# Reading a Helical Site: Mutations on a Two-Helix Minibinder

One glutamate gives this site its character. It sits on a target helix among lysines and arginines, a lone acid in basic company, with greasy and aromatic patches close by. What should a binder place against such a surface?

The target is a DUF2383 domain-containing protein from a Gammaproteobacteria bacterium. The binder is a 73-residue minibinder: two helices joined by a loop. Every structure and every binding effect described here is computed; none is measured.

Target sequence: MSEKDIDMIERVIHINKDASQFFKAIQQSAESFELKGRMAALYEIHRNIVQNLKMHLTLKENKDQHTLEDELKVAKNDEIFNECFTKLNAQNDHELIGQIEAAEDQCEGMIKNMVKDSEVLKSTKEVIARQMLYLKKSFEYFKSLKSI

Starting binder sequence: DDDDDDDDDDDLDAVYEVYLEKQADIFLVQLKAIVKLIKKGKSPKEIDKEVEKLYAKLQKKLYKDVLKLAKKQ

Predicted structure:
């Protein structure tokens, strides 16, 4: 795995770490049980993507968690996250949920384009694509759960 | 010669698949815990505390078990 592959994976990690922190903050301030539940689920999904990609680096690059955390601290500011999530203007929780779902779709598209335009290994592209699929399927599964 | 390299990569790929399967199982456990706490009317602060405790325990065990498996390869 080259430095370009590692940098790409680390950038995707950083985007998802920012997303998880964003959803945690909304979940902590949410008033409705529906918004709380959806934000808690998105928090878990995005932080699991972070862990999945960290585990990939650990296995392929023989890096421990402390080394990875130090390298991630030098990651660049997350322009993809900011572009997708800084323009929300919802008037209520239902509208906010809808805007967040649209922002997730936009963010997924921007990550896919970034990876497509890069010179990373096919295996690196596949690992990232698998996490984008995990995100979509996991949130669809959560939405299929009724309030029981 | 290339077979030796392929065998090592296949072993770590298999370990990663085990990791992802177990992580998916943990995700379901965590979702069920979140839903249960919300249904009980727990505050966001209480939910955060209990979920973080469960997550840390489960992820720590998963990480150790997977690294042990990778070392046996």
């Amino acid at each position: 795995m080259s430095e370009k592959d590692i940098d790409m994976i680390e950038r995707v990690i950083h985007i998802n770490k920012d997303a998880s922190q964003f959803f945690k903050a909304i979940q902590q301030s949410a008033e409705s049980f529906e918004l709380k539940g959806r934000m808690a689920a998105l928090y878990e999904i995005h932080r699991n993507i972070v862990q999945n990609l960290k585990m990939h680096l650990t296995l392929k690059e023989n890096k421990d968690q402390h080394t990875l955390e130090d390298e991630l601290k030098v990651a660049k500011n997350d322009e993809i996250f900011n572009e997708c999530f800084t323009k929300l203007n919802a008037q209520n929780d239902h509208e906010l949920i809808g805007q967040i779902e649209a922002a997730e779709d936009q963010c997924e598209g921007m990550i896919k384009n970034m990876v497509k335009d890069s010179e990373v290994l096919k295996s690196t592209k596949e690992v990232i694509a698998r996490q984008m699929l995990y995100l979509k399927k996991s949130f669809e599964y959560f939405k299929s759960l009724k309030s029981i | 010669d290339d077979d030796d390299d392929d065998d090592d990569d296949d072993d770590l790929d298999a370990v990663y698949e085990v990791y992802l399967e177990k992580q998916a199982d943990i995700f379901l456990v965590q979702l069920k815990a979140i839903v249960k706490l919300i249904k009980k009317g727990k505050s966001p602060k209480e939910i955060d505390k209990e979920v973080e405790k469960l997550y840390a325990k489960l992820q720590k065990k998963l990480y150790k078990d997977v690294l042990k498996l990778a070392k046996k390869q």

The glutamate is target Glu44. Its basic neighbours include target Lys24, Lys36 and Arg47, with Lys60 and Arg130 elsewhere in the site. The starting design is the first incumbent, and each variant is compared with the incumbent of its moment.

## Ile38Ala + Val66Tyr

Binder Ile38, near the end of helix 1, packs on target Phe33. Binder Val66, on helix 2, packs on target Met55. One mutation trims a side chain to a methyl; the other installs a large aromatic. Predict the consequence of Ile38Ala + Val66Tyr for target engagement.

Result: Probably much weaker engagement. The model yields no dependable pose, so the new contacts can't be read. Alanine offers Phe33 less greasy surface, which may contribute, but the pair hides each mutation's share. The starting design remains the incumbent.

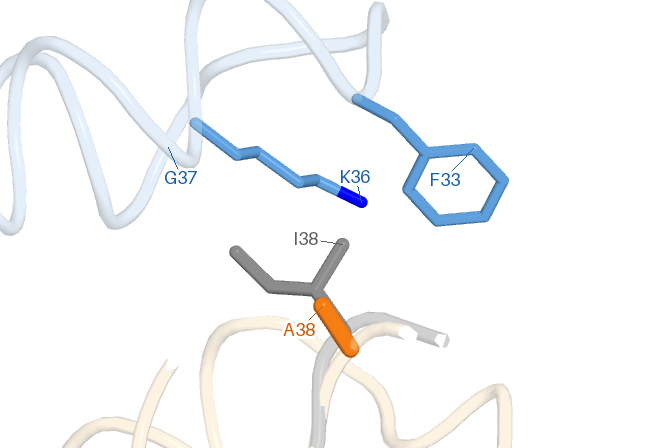
Ile38Ala laid onto the earlier design's pose, with the old side chain gray, the new one orange, and target Phe33, Lys36 and Gly37 blue. Only one of the repeated predictions is pictured each time, with dashes for its possible hydrogen bonds; only those that persist from model to model count as bonds in the text.

## Leu20Phe + Val51Leu

Binder Leu20, on helix 1, packs on target Asn52 and Arg130. Binder Val51, on helix 2, only grazes target Glu44 and Arg47. Would the binder be expected to bind better or worse after Leu20Phe + Val51Leu?

Result: Worse, apparently, by a clear margin. Phe20 keeps both partners and adds target Tyr134, while Leu51 still only grazes its surroundings. Nearby, binder Tyr16 loses its hydrogen bond to the backbone of Asn52, and binder Tyr19 loses its bond to the Asn52 side chain. The bulkier Phe20 may be disturbing these tyrosines. The incumbent stays.

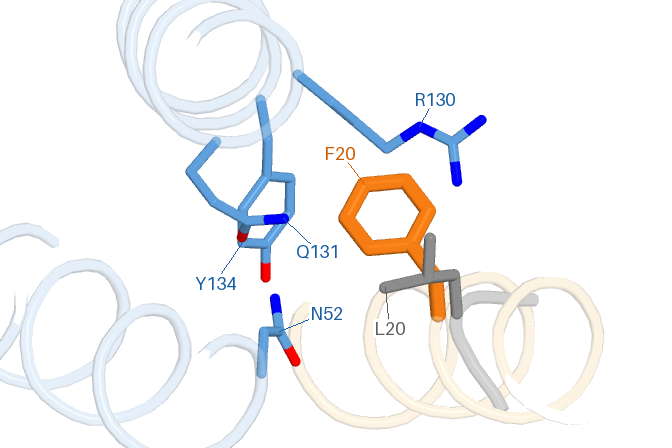
Leu20Phe beside target Asn52, Arg130, Gln131 and Tyr134.

## Asp9Glu + Ala70Phe

Binder Asp9, early in helix 1, lies near target Lys60 with little real contact. Binder Ala70, late in helix 2, has a similarly faint touch on target Leu59. Does Asp9Glu + Ala70Phe weaken the predicted interaction between the binder and the target?

Result: Yes, it is predicted to weaken it greatly. Yet Glu9 forms a salt bridge with Lys60, and Phe70 packs on Leu59. Both positions gain contact, so the contacts don't explain the drop. The incumbent is unchanged.

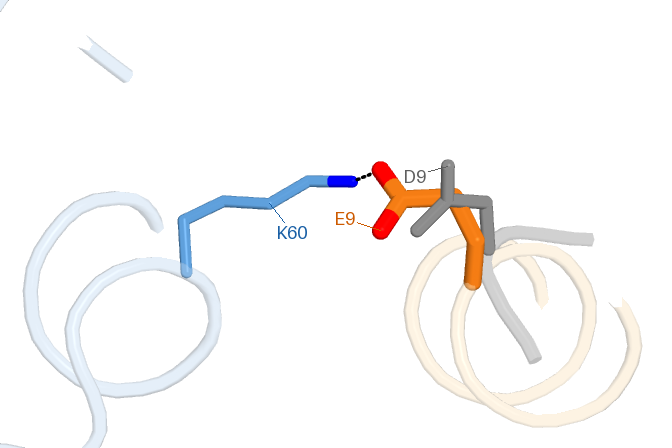
Asp9Glu beside target Lys60.

## Glu17Lys + Tyr55Phe

Binder Glu17, on helix 1, forms a salt bridge with target Arg130. Binder Tyr55, on helix 2, packs on target Arg47. Is the Glu17Lys + Tyr55Phe variant predicted to be a stronger binder than the incumbent?

Result: No, much weaker. Lys17 finds no lasting partner. Phe55 still packs on Arg47 and reaches target Gln51 too, and binder Gln30 gains a hydrogen bond to target Asn48. The likely trouble is charge: lysine and Arg130 are both positive, so attraction gives way to repulsion. Phe55's share is unknown, and the incumbent holds.

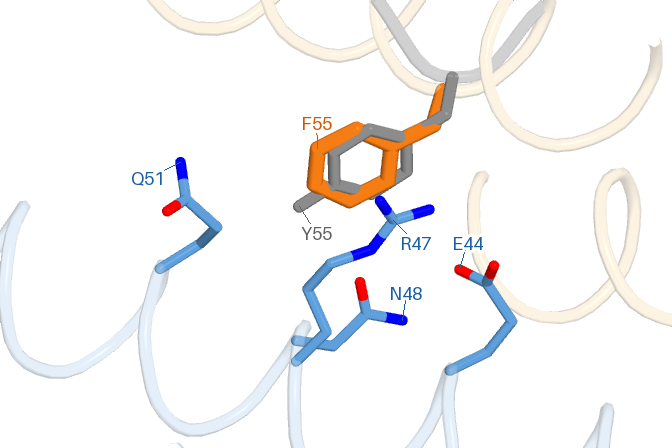
Tyr55Phe beside target Glu44, Arg47, Asn48 and Gln51.

## Gln30Asn + Lys39Tyr

Binder Gln30, on helix 1, hydrogen-bonds to target Glu44. Binder Lys39, at the far end of the same helix, packs on target Ile148. Classify the predicted effect of Gln30Asn + Lys39Tyr on binding to the target as increased, decreased, or unchanged.

Result: Decreased, and by a large margin. The model can't place this variant reliably, so no new contacts can be described. Asparagine is shorter than glutamine and may fall short of Glu44, but that is only a guess. The starting design is still the incumbent.

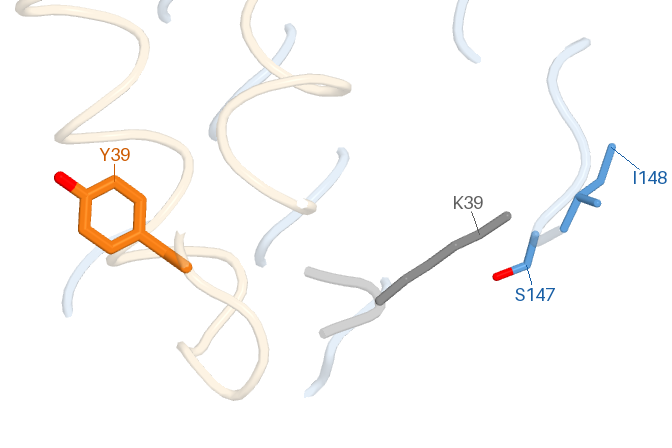
Lys39Tyr laid onto the earlier design's pose, beside target Ser147 and Ile148.

## Leu12Glu + Leu31Pro

Both positions lie on helix 1. Binder Leu12 merely skims target Leu59, while binder Leu31 packs on target Ala41, Tyr141 and Phe142. How would Leu12Glu + Leu31Pro be expected to change the interaction with the target?

Result: It would weaken it greatly. Again there is no trustworthy pose to inspect. Proline tends to disrupt a helix when placed inside one, so Leu31Pro may unsettle helix 1, though Leu12Glu changes at the same time. The incumbent stays in place.

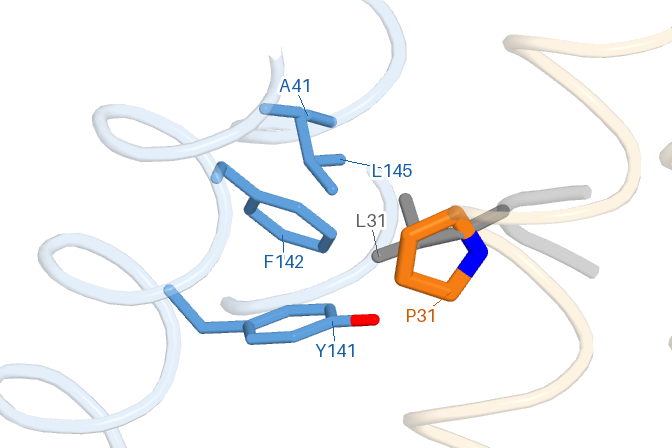
Leu31Pro beside target Ala41, Tyr141, Phe142 and Leu145.

## Asp1Ser + Pro44Ser

Binder Asp1, at the loose start of the chain, has no lasting target contact. Binder Pro44, in the loop between the helices, packs on target Gln28 and Lys36. Predict the consequence of Asp1Ser + Pro44Ser for target engagement.

Result: Probably stronger engagement, by a clear margin. Ser1 still touches nothing lasting, and Ser44 keeps Lys36 but gives up Gln28. Elsewhere, binder Gln23 gains packing on target Asn48 and Leu31 loses Ala41. These contacts don't account for the gain. The variant becomes the new incumbent, so both serines are carried forward.

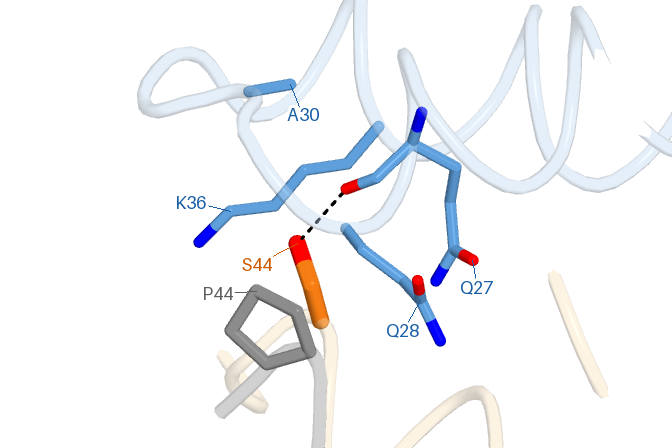
Pro44Ser beside target Gln27, Gln28, Ala30 and Lys36.

## Asp13Glu + Val66Pro

Binder Asp13, on helix 1, forms a salt bridge with target Lys60. Binder Val66, on helix 2, packs on target Met55. Would the binder be expected to bind better or worse after Asp13Glu + Val66Pro?

Result: Worse, by a large margin. No pose is reliable enough to show what either new residue touches. Proline's habit of disturbing helices may matter here, since position 66 lies within helix 2, but the pair doesn't isolate it. The two-serine incumbent stays.

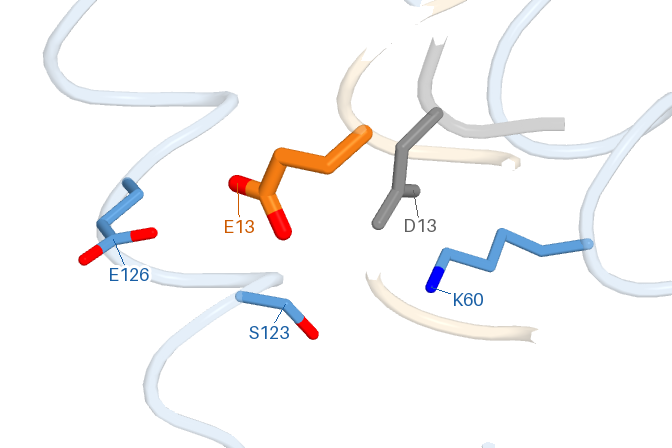
Asp13Glu beside target Lys60, Ser123 and Glu126.

## Ser44Leu + Glu52Asp

Binder Ser44 packs on target Lys36. Binder Glu52, on helix 2, forms salt bridges with target Lys24 and Arg47 and a hydrogen bond to target Tyr43, despite the like charge of nearby Glu44. Does Ser44Leu + Glu52Asp weaken the predicted interaction between the binder and the target?

Result: Yes, the model has it weakening greatly. Leu44 still packs on Lys36. Asp52 keeps Arg47, and the like charge near Glu44, but loses Lys24 and Tyr43. Aspartate's shorter side chain plausibly limits its reach. The incumbent is retained.

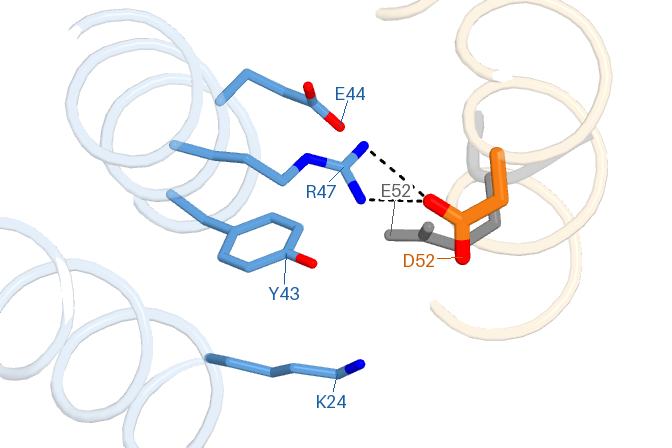
Glu52Asp beside target Lys24, Tyr43, Glu44 and Arg47.

## Tyr16Ser + Ser44Asp

Binder Tyr16, on helix 1, hydrogen-bonds to the backbone of target Asn52 and packs on Asn52, Met55, His56 and Leu59. Binder Ser44 packs on target Lys36. Is the Tyr16Ser + Ser44Asp variant predicted to be a stronger binder than the incumbent?

Result: No, much weaker. Asp44 does gain a salt bridge with Lys36 and a hydrogen bond to target Gln27, but Ser16 only grazes His56. Binder Leu20 also loses Asn52, and Val66 loses Met55. Serine is probably too small to replace tyrosine's broad aromatic surface. The incumbent survives.

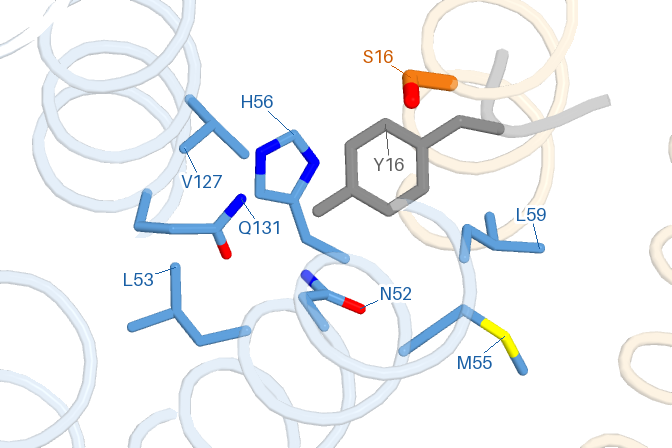
Tyr16Ser beside target Asn52, Leu53, Met55, His56, Leu59, Val127 and Gln131.

## Asp9Asn + Ser44Lys

Binder Asp9 lies loosely near target Lys60, and binder Ser44 packs on target Lys36. Classify the predicted effect of Asp9Asn + Ser44Lys on binding to the target as increased, decreased, or unchanged.

Result: Decreased, by a clear margin. Asn9 stays as loosely placed as before. Lys44 leaves Lys36 for target Gln28, packing there and hydrogen-bonding to its backbone, while binder Asp48 loses its salt bridge with target Lys24. Lysine may sit poorly beside Lys36, since both are positive. The incumbent remains.

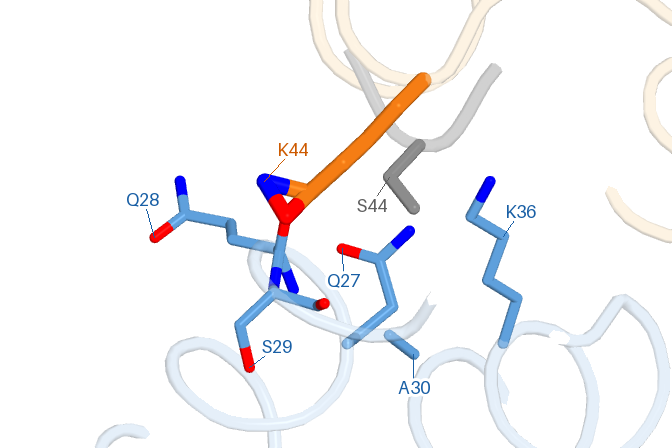
Ser44Lys beside target Gln27, Gln28, Ser29, Ala30 and Lys36.

## Tyr16Val + Tyr19Leu

Binder Tyr16 makes the contacts described above. One turn along helix 1, binder Tyr19 hydrogen-bonds to the backbone of target Gln51 and Asn52 and to the Asn52 side chain, and packs on Asn52 and Met55. How would Tyr16Val + Tyr19Leu be expected to change the interaction with the target?

Result: It would weaken it greatly. Val16 only brushes His56 and target Val127. Leu19 still packs on Met55, but its one hydrogen bond, to Asn52, comes from its own backbone. Valine and leucine side chains can't hydrogen-bond as tyrosine's can, a likely part of the loss. The incumbent is kept.

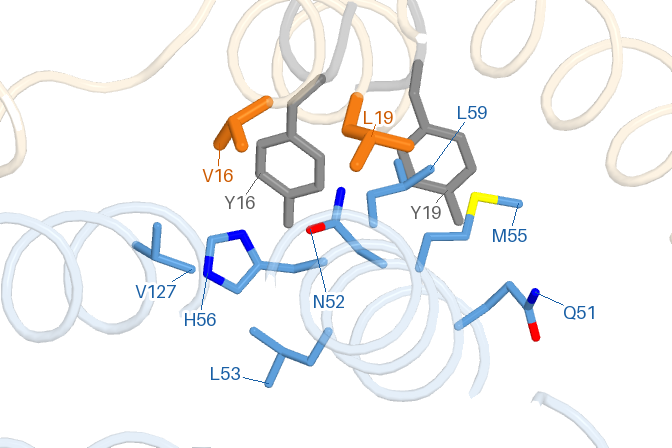
Tyr16Val and Tyr19Leu beside target Gln51, Asn52, Leu53, Met55, His56, Leu59 and Val127.

## Lys42Ile + Ala70Asp

Binder Lys42, in the loop, grazes target Phe33. Binder Ala70, on helix 2, grazes target Leu59. Predict the consequence of Lys42Ile + Ala70Asp for target engagement.

Result: Probably weaker engagement, by a clear margin. Ile42 has no lasting contact, while Asp70 now packs on Leu59. Farther off, binder Leu20 loses Arg130 and Glu52 loses Lys24, though Asp48 gains a hydrogen bond to target Gln27. Why these distant contacts shift isn't evident, so the cause stays open. The incumbent continues.

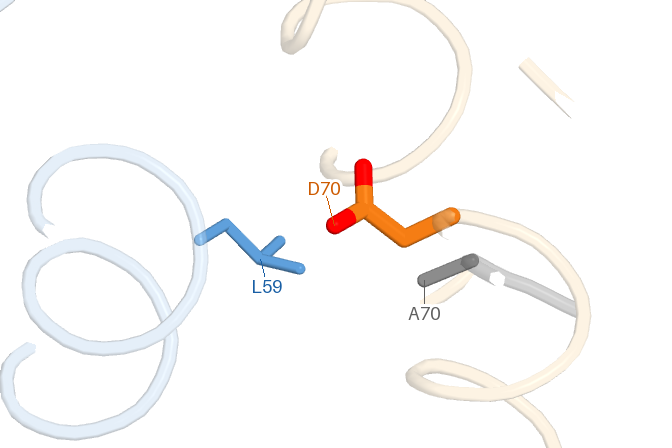
Ala70Asp beside target Leu59.

## Ile38Ala + Ser43Trp

Ile38Ala returns with a new companion. Binder Ile38 packs on target Phe33, while binder Ser43, in the loop, touches nothing lasting. Would the binder be expected to bind better or worse after Ile38Ala + Ser43Trp?

Result: Neither; it should be similar. Ala38 only grazes Phe33 and target Gly37, while Trp43 packs on Phe33, Lys36 and target Ala40. Tryptophan's large aromatic surface may offset what alanine gives up. With no predicted gain, the two-serine incumbent stays.

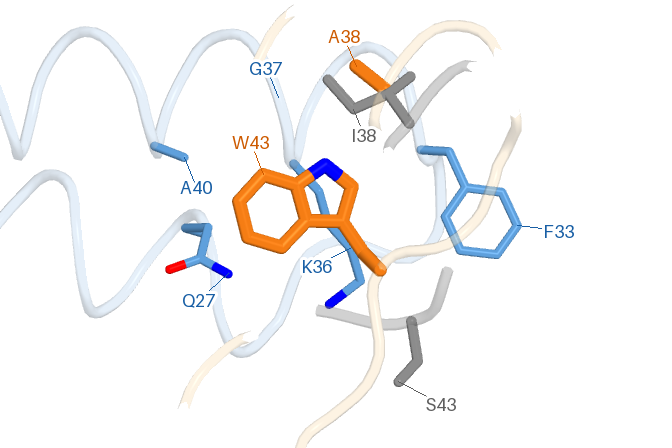
Ser43Trp and Ile38Ala beside target Gln27, Phe33, Lys36, Gly37 and Ala40.

## Ser43Tyr + Asp48Ser

Binder Ser43 again starts without a lasting contact. Binder Asp48, on helix 2, forms a salt bridge with target Lys24. Does Ser43Tyr + Asp48Ser weaken the predicted interaction between the binder and the target?

Result: Yes, greatly. Tyr43 packs on Lys36 alone, and Ser48 barely meets target Gln27. Binder Glu52 also loses Arg47. Uncharged serine can't form a salt bridge with Lys24, but the preceding variant lost that bridge at little predicted cost, so this is at most part of the story. The incumbent stands.

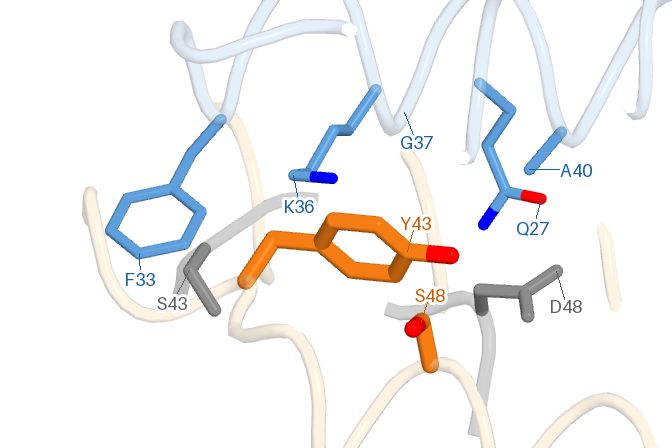
Ser43Tyr and Asp48Ser, with the old binder laid onto the new pose, beside target Gln27, Phe33, Lys36, Gly37 and Ala40.

## Gln30His + Glu52Trp

Binder Gln30 hydrogen-bonds to target Glu44. Binder Glu52 bridges to Lys24 and Arg47 and hydrogen-bonds to Tyr43. Is the Gln30His + Glu52Trp variant predicted to be a stronger binder than the incumbent?

Result: No, much weaker. His30 has no lasting contact. Trp52 packs on target Ala40, Ala41 and Glu44, but binder Tyr55 loses Arg47 and Asp48 loses Lys24. Tryptophan carries no negative charge to answer the basic residues Glu52 served, a probable cost. The incumbent is untouched.

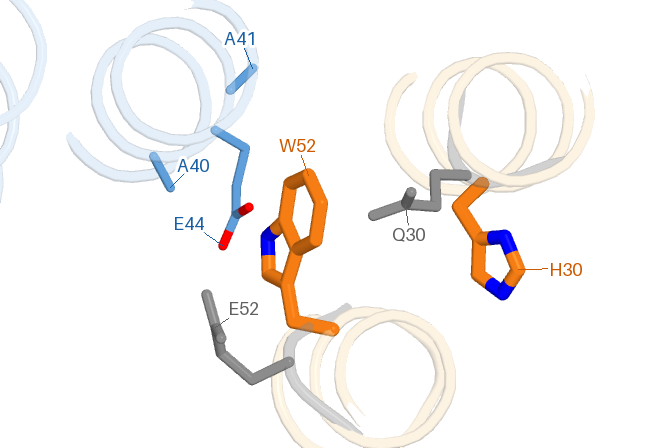
Glu52Trp and Gln30His, with the old binder laid onto the new pose, beside target Ala40, Ala41 and Glu44.

## Ser43Trp + Val51Arg

Binder Ser43 has no lasting contact, and binder Val51, on helix 2, packs on target Glu44. Classify the predicted effect of Ser43Trp + Val51Arg on binding to the target as increased, decreased, or unchanged.

Result: Increased, by a clear margin. Trp43 packs on Gln27, Phe33, Lys36, Gly37 and Ala40, and Arg51 forms a salt bridge with Glu44. Binder Leu31 and Ile34 gain target Phe142, while Gln23 loses Asn48 and Asn52, and Asp48 loses Lys24. Arginine's charge suits the acid, but the pair doesn't divide the credit. Both mutations join the two serines in the new incumbent.

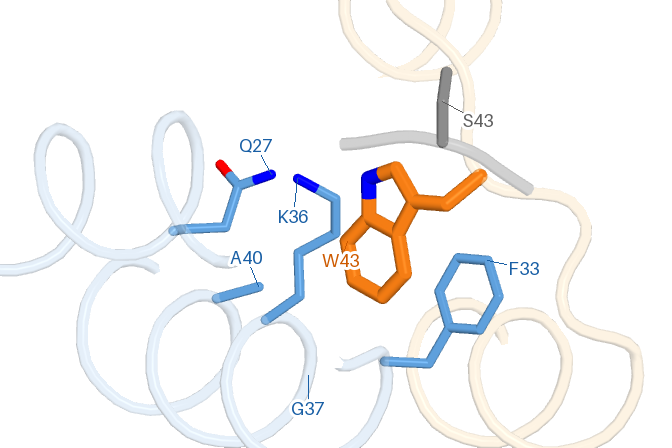
Ser43Trp beside target Gln27, Phe33, Lys36, Gly37 and Ala40.

## Tyr19Asn + Gln30Ser

Binder Tyr19 hydrogen-bonds to the backbone of target Gln51 and Asn52 and to the Asn52 side chain, and packs on Asn52 and Met55. Binder Gln30 now packs on target Glu44. How would Tyr19Asn + Gln30Ser be expected to change the interaction with the target?

Result: It would weaken it, by a clear margin. Asn19 keeps the Asn52 side-chain bond and Met55, but loses both backbone bonds. Ser30 still packs on Glu44. Binder Leu28 loses target Tyr141, and Ile34 and Val35 lose Phe142. Asparagine is smaller than tyrosine and has no aromatic ring, which may explain part of this. The incumbent is kept.

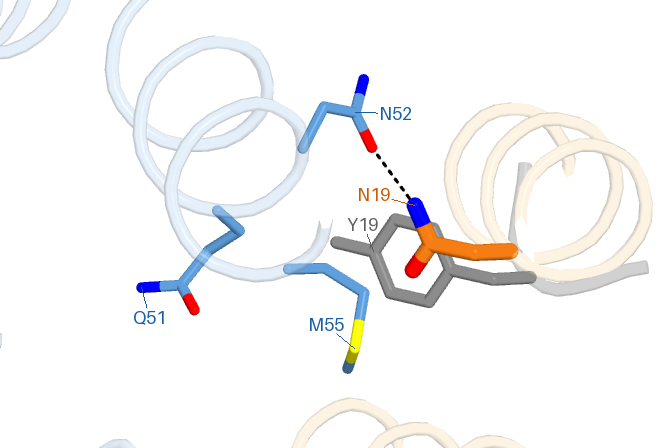
Tyr19Asn beside target Gln51, Asn52 and Met55.

## The Design That Stands

The best design overall is the incumbent carrying Asp1Ser + Pro44Ser + Ser43Trp + Val51Arg. It is predicted to bind far better than the starting design; whether it binds in reality is unknown.

Final binder sequence: SDDDDDDDDDDLDAVYEVYLEKQADIFLVQLKAIVKLIKKGKWSKEIDKEREKLYAKLQKKLYKDVLKLAKKQ

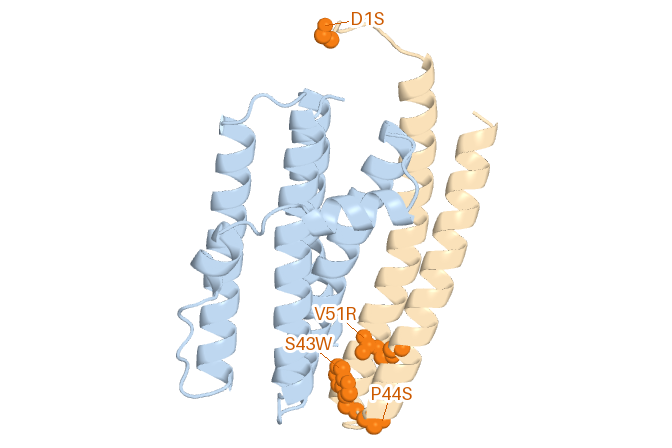
The whole final complex, with the target pale blue, the binder pale orange, and the side chains that differ from the start shown as orange spheres.

## What This Target Wants from a Binder

On helix 1, the predictions favor tyrosine at 16 and 19, where an aromatic ring and a hydrogen-bonding group both meet the stretch from Gln51 to Leu59. Smaller or purely greasy replacements fare worse there, always in pairs. Leu20, Phe27, Leu28, Leu31, Ile34 and Val35 supply the greasy face, toward residues such as Tyr141 and Phe142. Acids at 13 and 17 suit Lys60 and Arg130; lysine at 17 looks especially unpromising.

In the loop, tryptophan at 43 is the side chain to try first: it covers the patch around Phe33 and Lys36, and it appears in one improved variant and one that holds level. Tyrosine there comes with a large predicted loss, though Asp48 changes too. Serine at 44 is the safest choice seen, since leucine, aspartate and lysine all arrive in weaker pairs.

On helix 2, glutamate at 52 answers Arg47, and both aspartate and tryptophan accompany large predicted losses. Arginine at 51 offers Glu44 an opposite charge. Keep valine at 66, near Met55.

What should a designer avoid? Proline inside either helix, like charges set face to face, and shortened side chains where reach matters. Be wary, too, of counting contacts: Asp9Glu + Ala70Phe gains them at both positions and is still predicted to bind far worse. Because the mutations come in pairs, each of these lessons is a lead to test alone.